The target is a phage protein from Ligilactobacillus, possibly a single domain of it: MDWEKFFKDVMNWMNAANIMLKNYPIDSAEYWKWVIDTTGRIEKRYDGHPLVVGIMVAIIRYQDEIAQDMIAKKESENAGVGV

The starting design is a helical minibinder of 94 residues: SETRVERYARARRRGEEAEPRARRFLRGPEGAEFLRPLRRFARRAQRAVRRAENGEETEEEREAFGEDPRAAAQFLALLIRELERLAAAPDEEQ

Modelled complex:
Amino acid sequence: MDWEKFFKDVMNWMNAANIMLKNYPIDSAEYWKWVIDTTGRIEKRYDGHPLVVGIMVAIIRYQDEIAQDMIAKKESENAGVGV
Amino acid sequence: SETRVERYARARRRGEEAEPRARRFLRGPEGAEFLRPLRRFARRAQRAVRRAENGEETEEEREAFGEDPRAAAQFLALLIRELERLAAAPDEEQ
Repeated sequence: MDWEKFFKDVMNWMNAANIMLKNYPIDSAEYWKWVIDTTGRIEKRYDGHPLVVGIMVAIIRYQDEIAQDMIAKKESENAGVGV
Repeated sequence: SETRVERYARARRRGEEAEPRARRFLRGPEGAEFLRPLRRFARRAQRAVRRAENGEETEEEREAFGEDPRAAAQFLALLIRELERLAAAPDEEQ
């Protein structure tokens, strides 16, 4: 297993995600379709290696935590104000 | 179309299915061969943050960690912590 190639793939993913987030909110369906599709492609590249799958899912979990924090903050600030 | 929550739940279930095997790999010799270079890479990201703060970031660091090396360093630290949690779990899945 070439783990350094995998880390490069993960960092390339992170850079692409930052670009996607400039165009799509983190809680948007468009962003999440992209997240799931691209992490799935990486998992397939490494033949579904269990550690690779676990890492990609951990990445997705952190994205979900950020999205949930954003949604909770918006709901706490009240619906309808400027949004 | 499928929502964020539905997509995440499917991915989470996939990860739960992989966790016992991933934990086994992390606890075995393959885990050390994985975690050592990952930790080295995370230390490179931390150095890239310091160099960027001093206006000294190299092209290699920008290629490796993108335009925001602080975000990259934070992500790698969180990833390492999550993997260490998974590997250190008591005999149940955590």

The site is mostly helical. The binder's helix 1 runs along the target's Trp32, Ile36, Ile60, Val53, Pro50 and Leu51, while helices 2 and 4 cover the target's Trp3, Phe7, Met11, Met14 and Ile55. Salt bridges join binder Arg4, Arg14 and Glu82 to target Asp64, Glu43 and Arg61, respectively. All structures and outcomes here are computed, with each mutation's effect inferred from how a predicted interface is rated rather than from measurement. Mutations are always in the binder, and each design is compared with the baseline, the best design so far.

Problem 1. What do R12G in helix 1 and F75W in helix 4 do to the starting design?

Solution. Computed binding goes down. Binder Phe75 rests against the target's Val10, Met14 and Ile59, whereas binder Arg12 only grazes target Val57. The variant has no reliable placement, so its contacts are unknown. Tryptophan may be too bulky for that patch, or glycine may loosen helix 1. Neither mutation is kept.

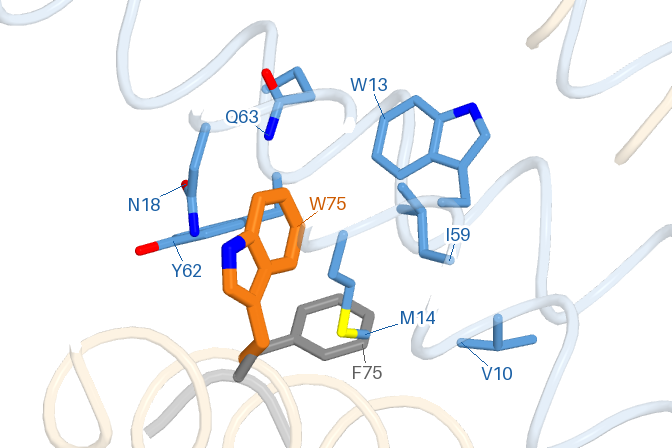
F75W beside the target's Val10, Met14 and Ile59, with the old side chain in gray, the new one in orange and target residues in blue. The close-ups each come from a single predicted structure, whose polar contacts are dashed; only those that persist from model to model count as bonds in the text.

Problem 2. How does the binder respond to R14K and R21K, both in helix 1?

Solution. Computed binding is essentially unchanged. Like the arginines before them, Lys14 pairs with the target's Glu43 and touches its Val53, and Lys21 lies on its Pro50. Lysine also offers a positive charge on a long hydrocarbon stem, which seems sufficient here. The baseline stays.

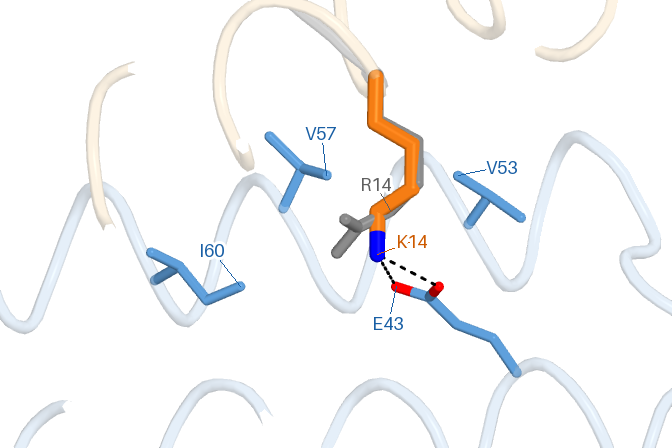
R14K with the target's Glu43, Val53, Val57 and Ile60.

Problem 3. What follows from R7Q and A11G in helix 1?

Solution. The modelled interaction holds about steady. Gln7 keeps the arginine's contacts with target Trp32, Lys33 and Ile36, suggesting that charge is dispensable there. Without alanine's methyl group, Gly11 only skims target Ile60 and Ile36. Binder Arg12 reaches target Arg61, and binder Arg14 trades contact with target Val53 for a hydrogen bond to Thr39, perhaps compensating. The pair is not adopted.

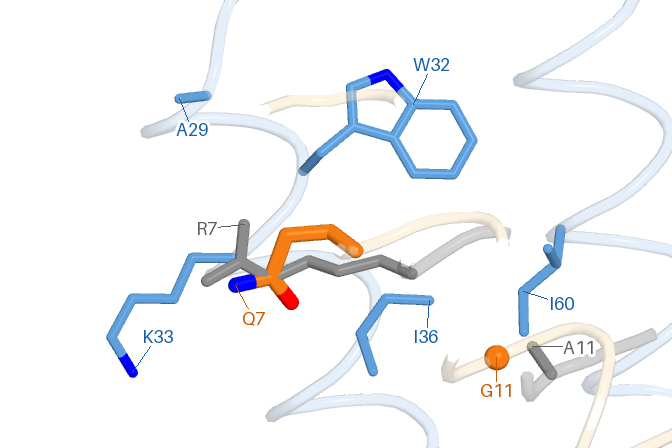
R7Q and A11G near the target's Trp32, Lys33, Ile36 and Ile60.

Problem 4. What is the effect of L26K alone, in helix 1?

Solution. It is predicted to diminish binding. Binder Leu26 meets target Leu51 in a nonpolar contact, and with lysine the complex cannot be modelled with confidence. A charge is probably costly to shield from water against this greasy surface. Leucine stays.

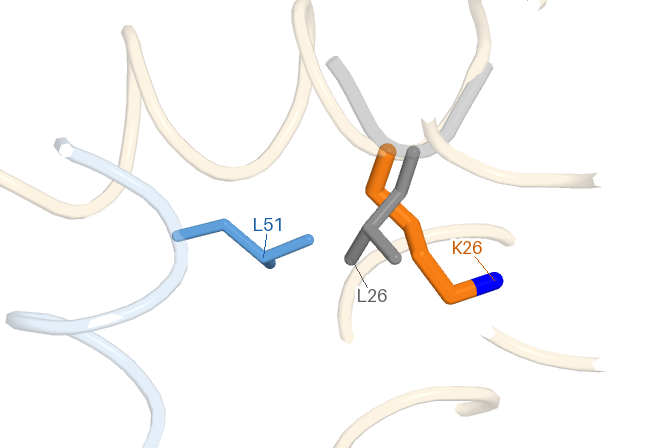
L26K next to the target's Leu51.

Problem 5. Helix 1 receives R4W and A22L. What happens?

Solution. The modelled interaction gets weaker, and no dependable arrangement emerges. In the baseline, Arg4 bridges to target Asp64 and leans on Asp27, Trp32 and Ala67, while binder Ala22 sits against target Leu51. Tryptophan cannot form that salt bridge, and leucine may crowd the alanine's spot. Either could be responsible, and both are dropped.

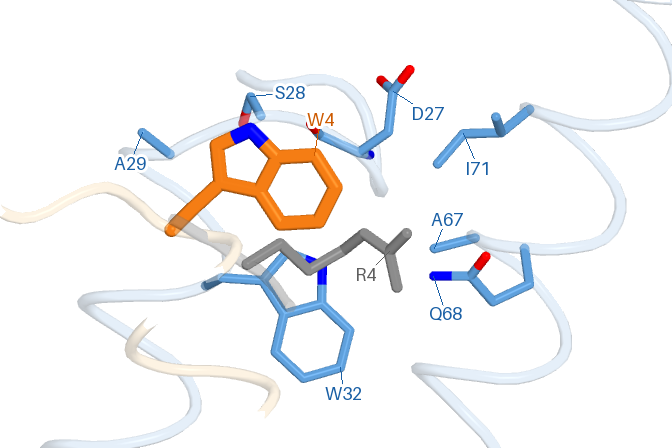
R4W among the target's Asp27, Trp32, Ala67 and their neighbours.

Problem 6. How do A18V in helix 1 and A64I in helix 3 affect the interface?

Solution. Together they are predicted to boost binding. Ala18 touches target Val53, and the branched Val18 reaches Pro50 as well. Binder Ile64 remains marginal, brushing target Asn15 in addition to the Met11 that alanine brushed. Fuller nonpolar packing at position 18 is a plausible cause, though it is not tested separately. Both mutations enter the baseline.

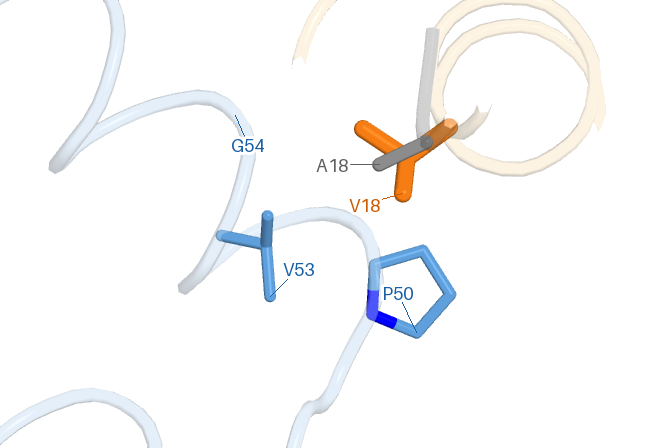
A18V with the target's Pro50, Val53 and Gly54.

Problem 7. What comes of combining R4E in helix 1 with L79Q in helix 4?

Solution. Computed binding goes down sharply, leaving no trustworthy model of the complex. Glutamate puts a negative charge where binder Arg4 pairs with target Asp64. Glutamine puts a polar amide where binder Leu79 covers target Ile55. Both look like chemical mismatches, so the pair is discarded without either being singled out.

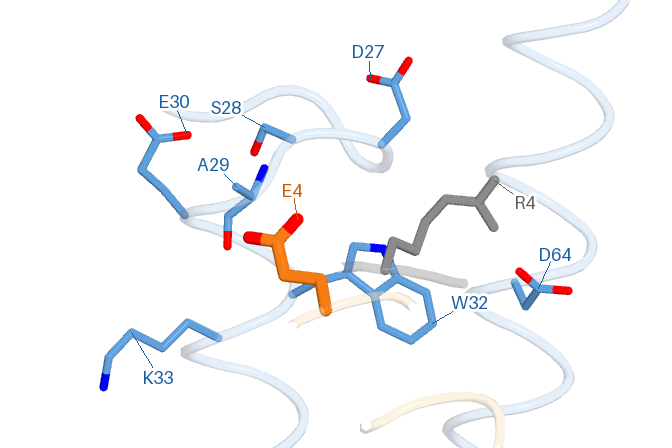
R4E near the target's Asp27, Trp32 and Asp64, with the variant laid onto the earlier design's pose.

Problem 8. What does the single mutation P37S do in helix 2?

Solution. The modelled interaction gets much stronger. Ser37 touches target Phe7 just as proline does, so the visible changes lie elsewhere. Binder Phe41 gains target Glu4 and Lys8, binder Arg44 approaches the like-charged Lys8, and binder Leu78 leaves target Tyr62. Proline lacks the backbone NH used in helical hydrogen bonding, so removing it may let helix 2 settle more favorably. Ser37 is carried forward.

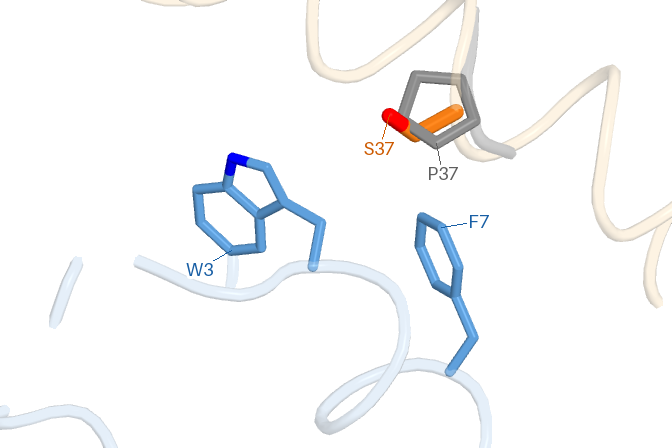
P37S beside the target's Trp3 and Phe7.

Problem 9. How does L76D in helix 4 compare with this baseline?

Solution. It is expected to reduce affinity. Binder Leu76 lies against target Met11, but the short, charged aspartate finds no lasting partner. Binder Leu78 regains target Tyr62, and one like-charge encounter gives way to another: binder Arg44 leaves target Lys8 as binder Arg85 nears target Arg61. Lost nonpolar packing is the simplest explanation, and leucine is retained.

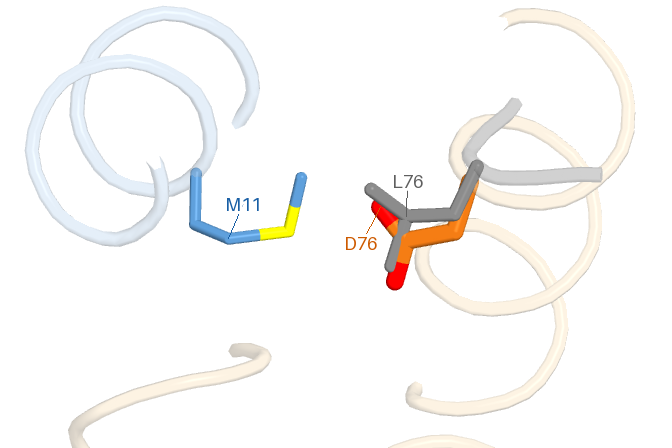
L76D next to the target's Met11.

Problem 10. R14K returns in helix 1, now with L38V in helix 2. What is the result?

Solution. Computed binding goes down. Lys14 preserves the contacts with target Glu43 and Val53, and Val38 still touches target Phe7, so the contacts do not explain the drop. The earlier tolerance of R14K casts some suspicion on valine, which is shorter and less suited to helices than leucine, but that was on a different baseline. Neither is kept.

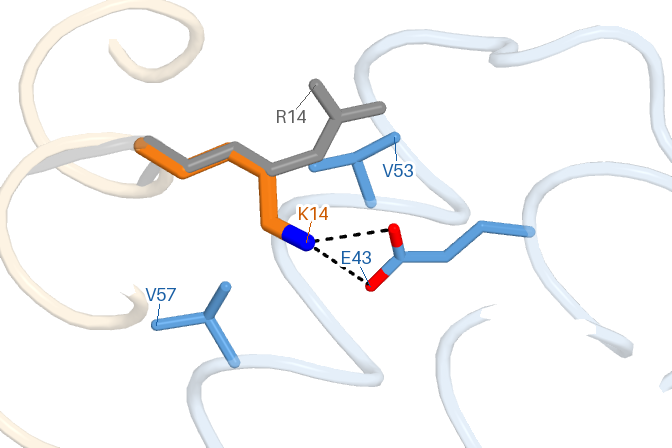
R14K with the target's Glu43, Val53 and Val57.

Problem 11. What happens when A11V and G15V add bulk to helix 1?

Solution. The pair is predicted to diminish binding greatly. Val11 adds target Trp32 and Ile36 to alanine's Ile60 contact, and Val15 presses on target Val57, Ile60 and Arg61, where glycine only grazes Val57. However, binder Arg4 loses target Trp32, Ala67 and its bridge to Asp64, which binder Arg12 takes over. The valines seem to push the helix out of position, so extra contacts need not mean a better fit. The baseline stands.

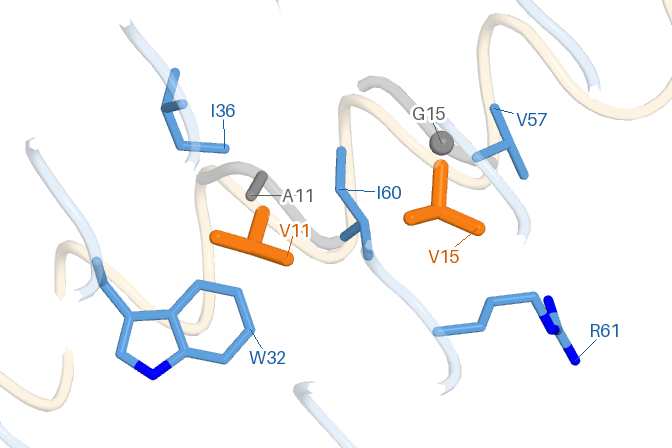
A11V and G15V by the target's Trp32, Ile36, Val57, Ile60 and Arg61, with the old binder laid onto the new pose.

Problem 12. How does the design fare with F41I in helix 2 and E82R in helix 4?

Solution. The modelled interaction gets far weaker. Phe41 spans the target's Glu4, Phe7, Lys8 and Met11, while the smaller isoleucine reaches only Phe7. Arg82 replaces a salt bridge to target Arg61 with a meeting of positive charges. Binder Arg44 also loses its bridge to target Glu4. Lost coverage and repulsion may both contribute, and both mutations are rejected.

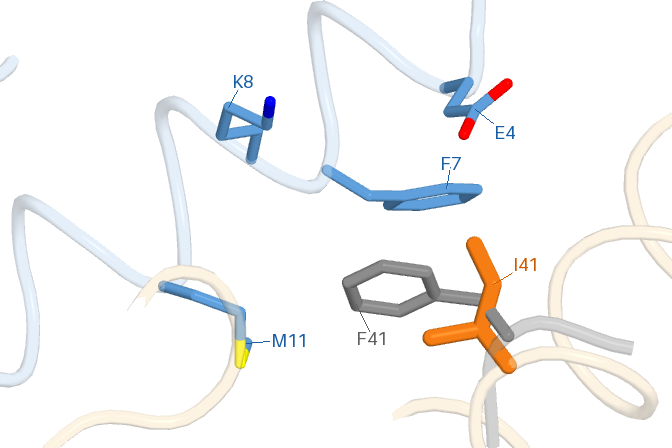
F41I with the target's Glu4, Phe7, Lys8 and Met11.

Problem 13. What do R4L in helix 1 and F65M in helix 3 bring?

Solution. They are expected to reduce affinity substantially. Leu4 lies on target Ser28 and Ala29, giving up arginine's contacts, including the Asp64 bridge. Met65 does not maintain phenylalanine's contact with target Met11. Binder Arg7, Tyr8 and Ala11 also lose target Trp32, Arg61 and Ile60, respectively. Helix 1 appears to shift, and a new bridge from binder Glu19 to target Arg61 does not make up for the losses. Neither mutation stays.

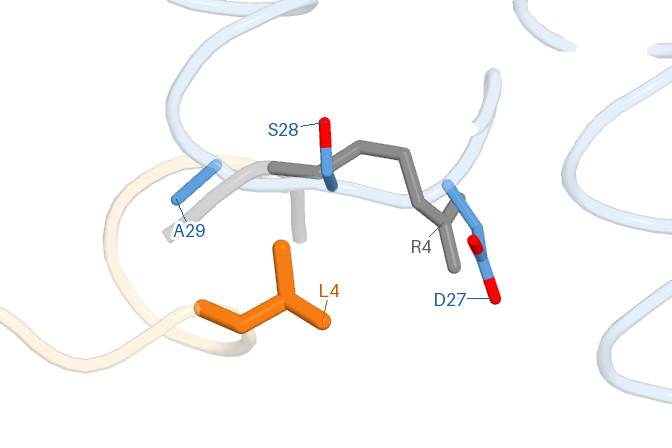
R4L near the target's Asp27, Ser28 and Ala29, with the old binder laid onto the new pose.

Problem 14. What is the effect of A22R in helix 1 together with E67M in a loop?

Solution. Computed binding falls steeply. Arg22 keeps alanine's contacts with target Pro50 and Leu51 and adds Gly54, while Met67 reaches target Ile19 from a previously unengaged position. Yet binder Tyr8 loses target Trp32, and binder Phe25 exchanges target Trp3 for Pro50. A large charged residue may fit poorly in alanine's nonpolar spot, although methionine's part is unresolved. The pair is set aside.

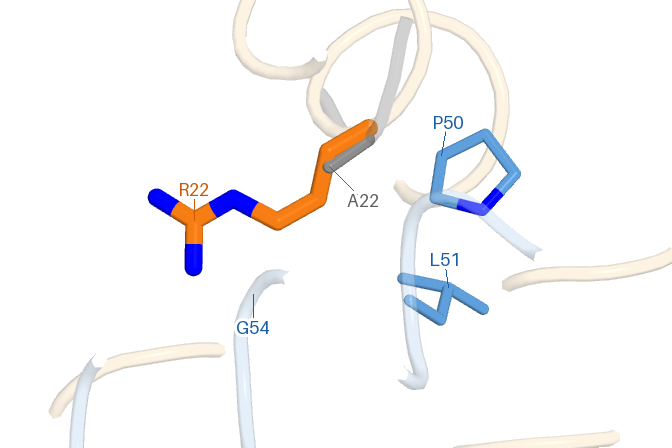
A22R beside the target's Pro50, Leu51 and Gly54.

Problem 15. How do R51H in helix 2 and E82D in helix 4 change things?

Solution. They are expected to enhance affinity. Position 51 has no persistent target contact with either residue. Asp82 keeps glutamate's salt bridge to target Arg61 and adds a hydrogen bond to Tyr62, which binder Phe75 and Leu78 now also touch. The shorter acid may let helix 4 nestle closer, though an indirect effect of His51 is possible. Both join the baseline.

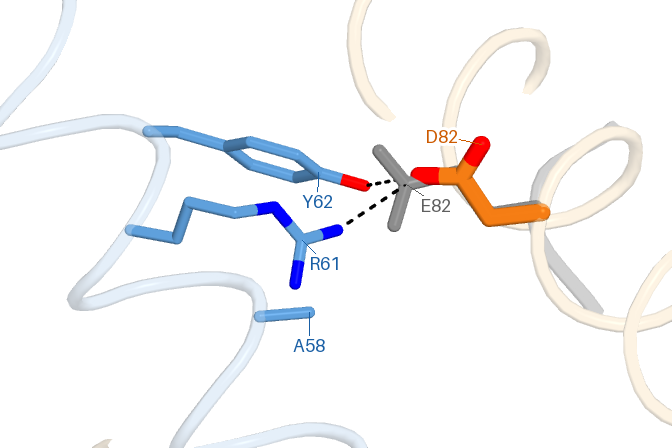
E82D with the target's Ala58, Arg61 and Tyr62.

Problem 16. What does R21I do on its own in helix 1?

Solution. Predicted binding hardly moves. Isoleucine rests on target Pro50 as arginine does, and as lysine did earlier. This contact apparently needs some hydrocarbon surface but no particular charge. Arg21 remains.

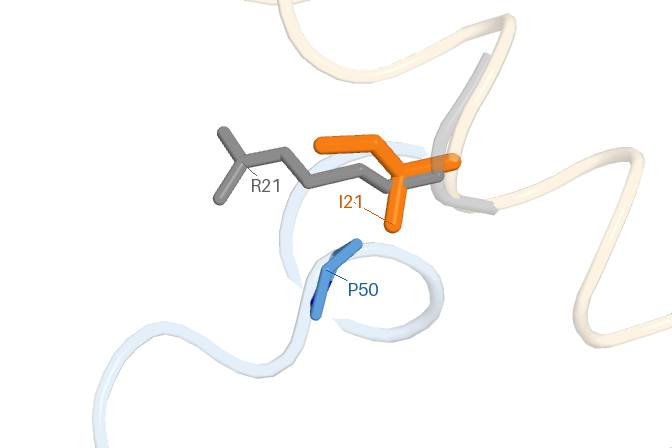
R21I next to the target's Pro50.

Problem 17. What follows from E2W in the opening loop and I64H in helix 3?

Solution. The modelled interaction is about as strong as before. Trp2 finds no stable partner where glutamate skims target Ala29, and His64 lies against target Lys8, as isoleucine does in this baseline. Binder Ser1 gains hydrogen bonds with target Asp27 and binder Thr3 meets Ala29, with no net benefit. Both mutated positions seem permissive, and the baseline is unchanged.

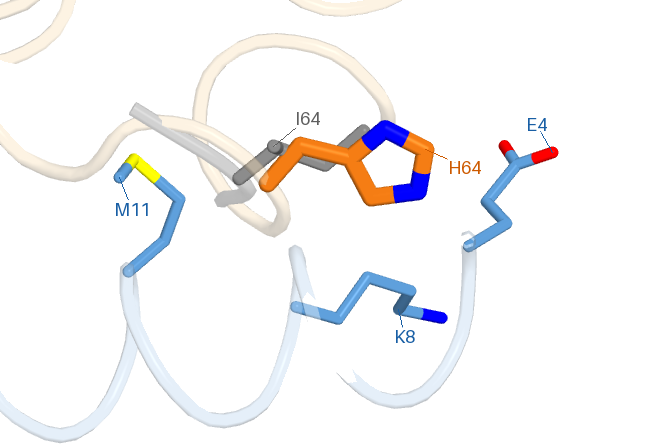
I64H near the target's Glu4, Lys8 and Met11.

Problem 18. How does the binder handle E2R in that loop with F34Q in helix 2?

Solution. A large drop in binding is predicted. Arg2 makes no lasting contact where glutamate had only a faint one. Phe34 sits among the target's Trp3, Phe7, Leu51 and Ile55; glutamine hydrogen-bonds to Trp3 and keeps Leu51 but loses Phe7 and Ile55. Binder Tyr8, Ser37 and Phe41 shed contacts too. Since position 2 tolerated tryptophan, the missing aromatic ring is the likelier cause. Both mutations are dropped.

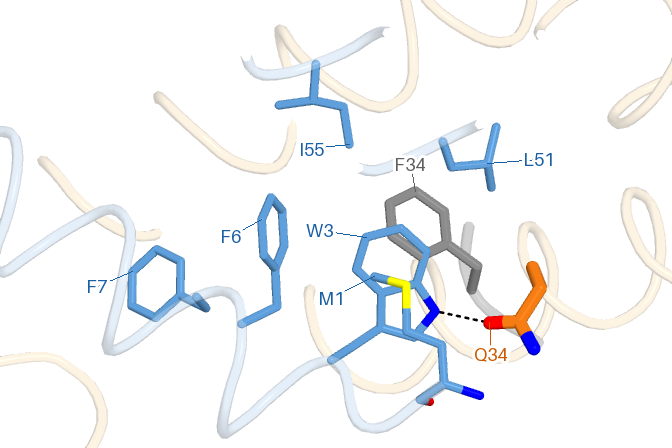
F34Q among the target's Trp3, Phe7, Leu51 and Ile55.

Problem 19. What happens with R4E in helix 1 and S37P in helix 2?

Solution. The modelled interaction gets much weaker, and the binder's placement becomes uncertain. Glutamate again removes the positive partner of target Asp64, while proline replaces the serine beside target Phe7, reversing an earlier gain. Both plausibly hurt, but their shares cannot be separated. The baseline is retained.

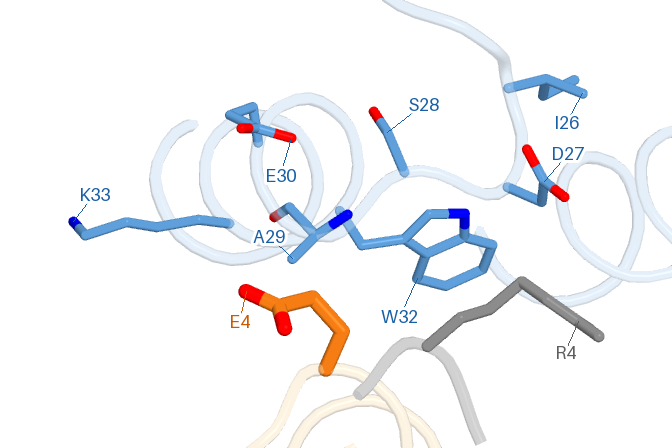
R4E near the target's Asp27, Trp32 and Lys33, with the variant laid onto the earlier design's pose.

The best design overall is design 15, which carries A18V, P37S, R51H, A64I and E82D: SETRVERYARARRRGEEVEPRARRFLRGPEGAEFLRSLRRFARRAQRAVRHAENGEETEEEREIFGEDPRAAAQFLALLIRDLERLAAAPDEEQ

Its interface is modelled with confidence, and its predicted binding is far stronger than that of the starting design.

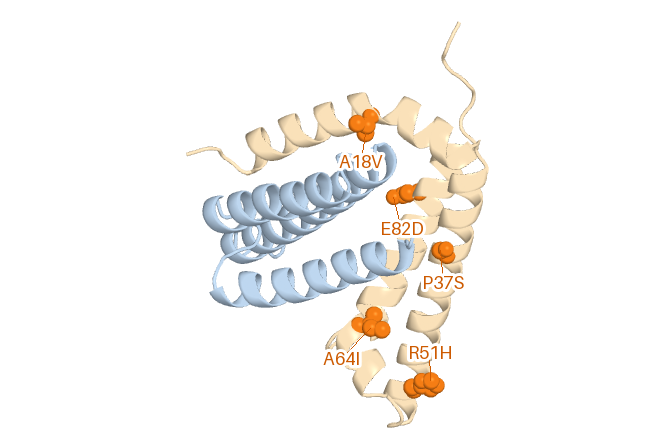
The whole final complex, with the target in pale blue, the binder in pale orange and side chains that differ from the start as orange spheres.

For this target, the predictions favor broad nonpolar coverage bordered by complementary charges. Binder Phe34 and Phe41 supply aromatic rings around target Phe7, and Phe65 and Phe75 do so around Met11. Binder Leu26, Leu38, Leu76 and Leu79 cover target Leu51, Phe7, Met11 and Ile55, respectively. In the binder's helix 1, Tyr8 lies across target Trp32 and Ile60, small residues suit positions 11, 15 and 22, and valine fits at 18. Serine is strongly preferred to proline at 37.

Among charges, the predictions favor binder Arg4 opposite target Asp64, a positive residue at 14 opposite Glu43, Arg44 opposite Glu4, and Asp82 beside Arg61 and Tyr62. Every design replacing Arg4 fares worse, though each also carries another mutation. Binder positions 2, 7, 21 and 64 appear more flexible. The predictions argue against polar or charged residues on the nonpolar patches, reversed charges at the salt bridges, and added bulk where helix 1 already lies close to the target.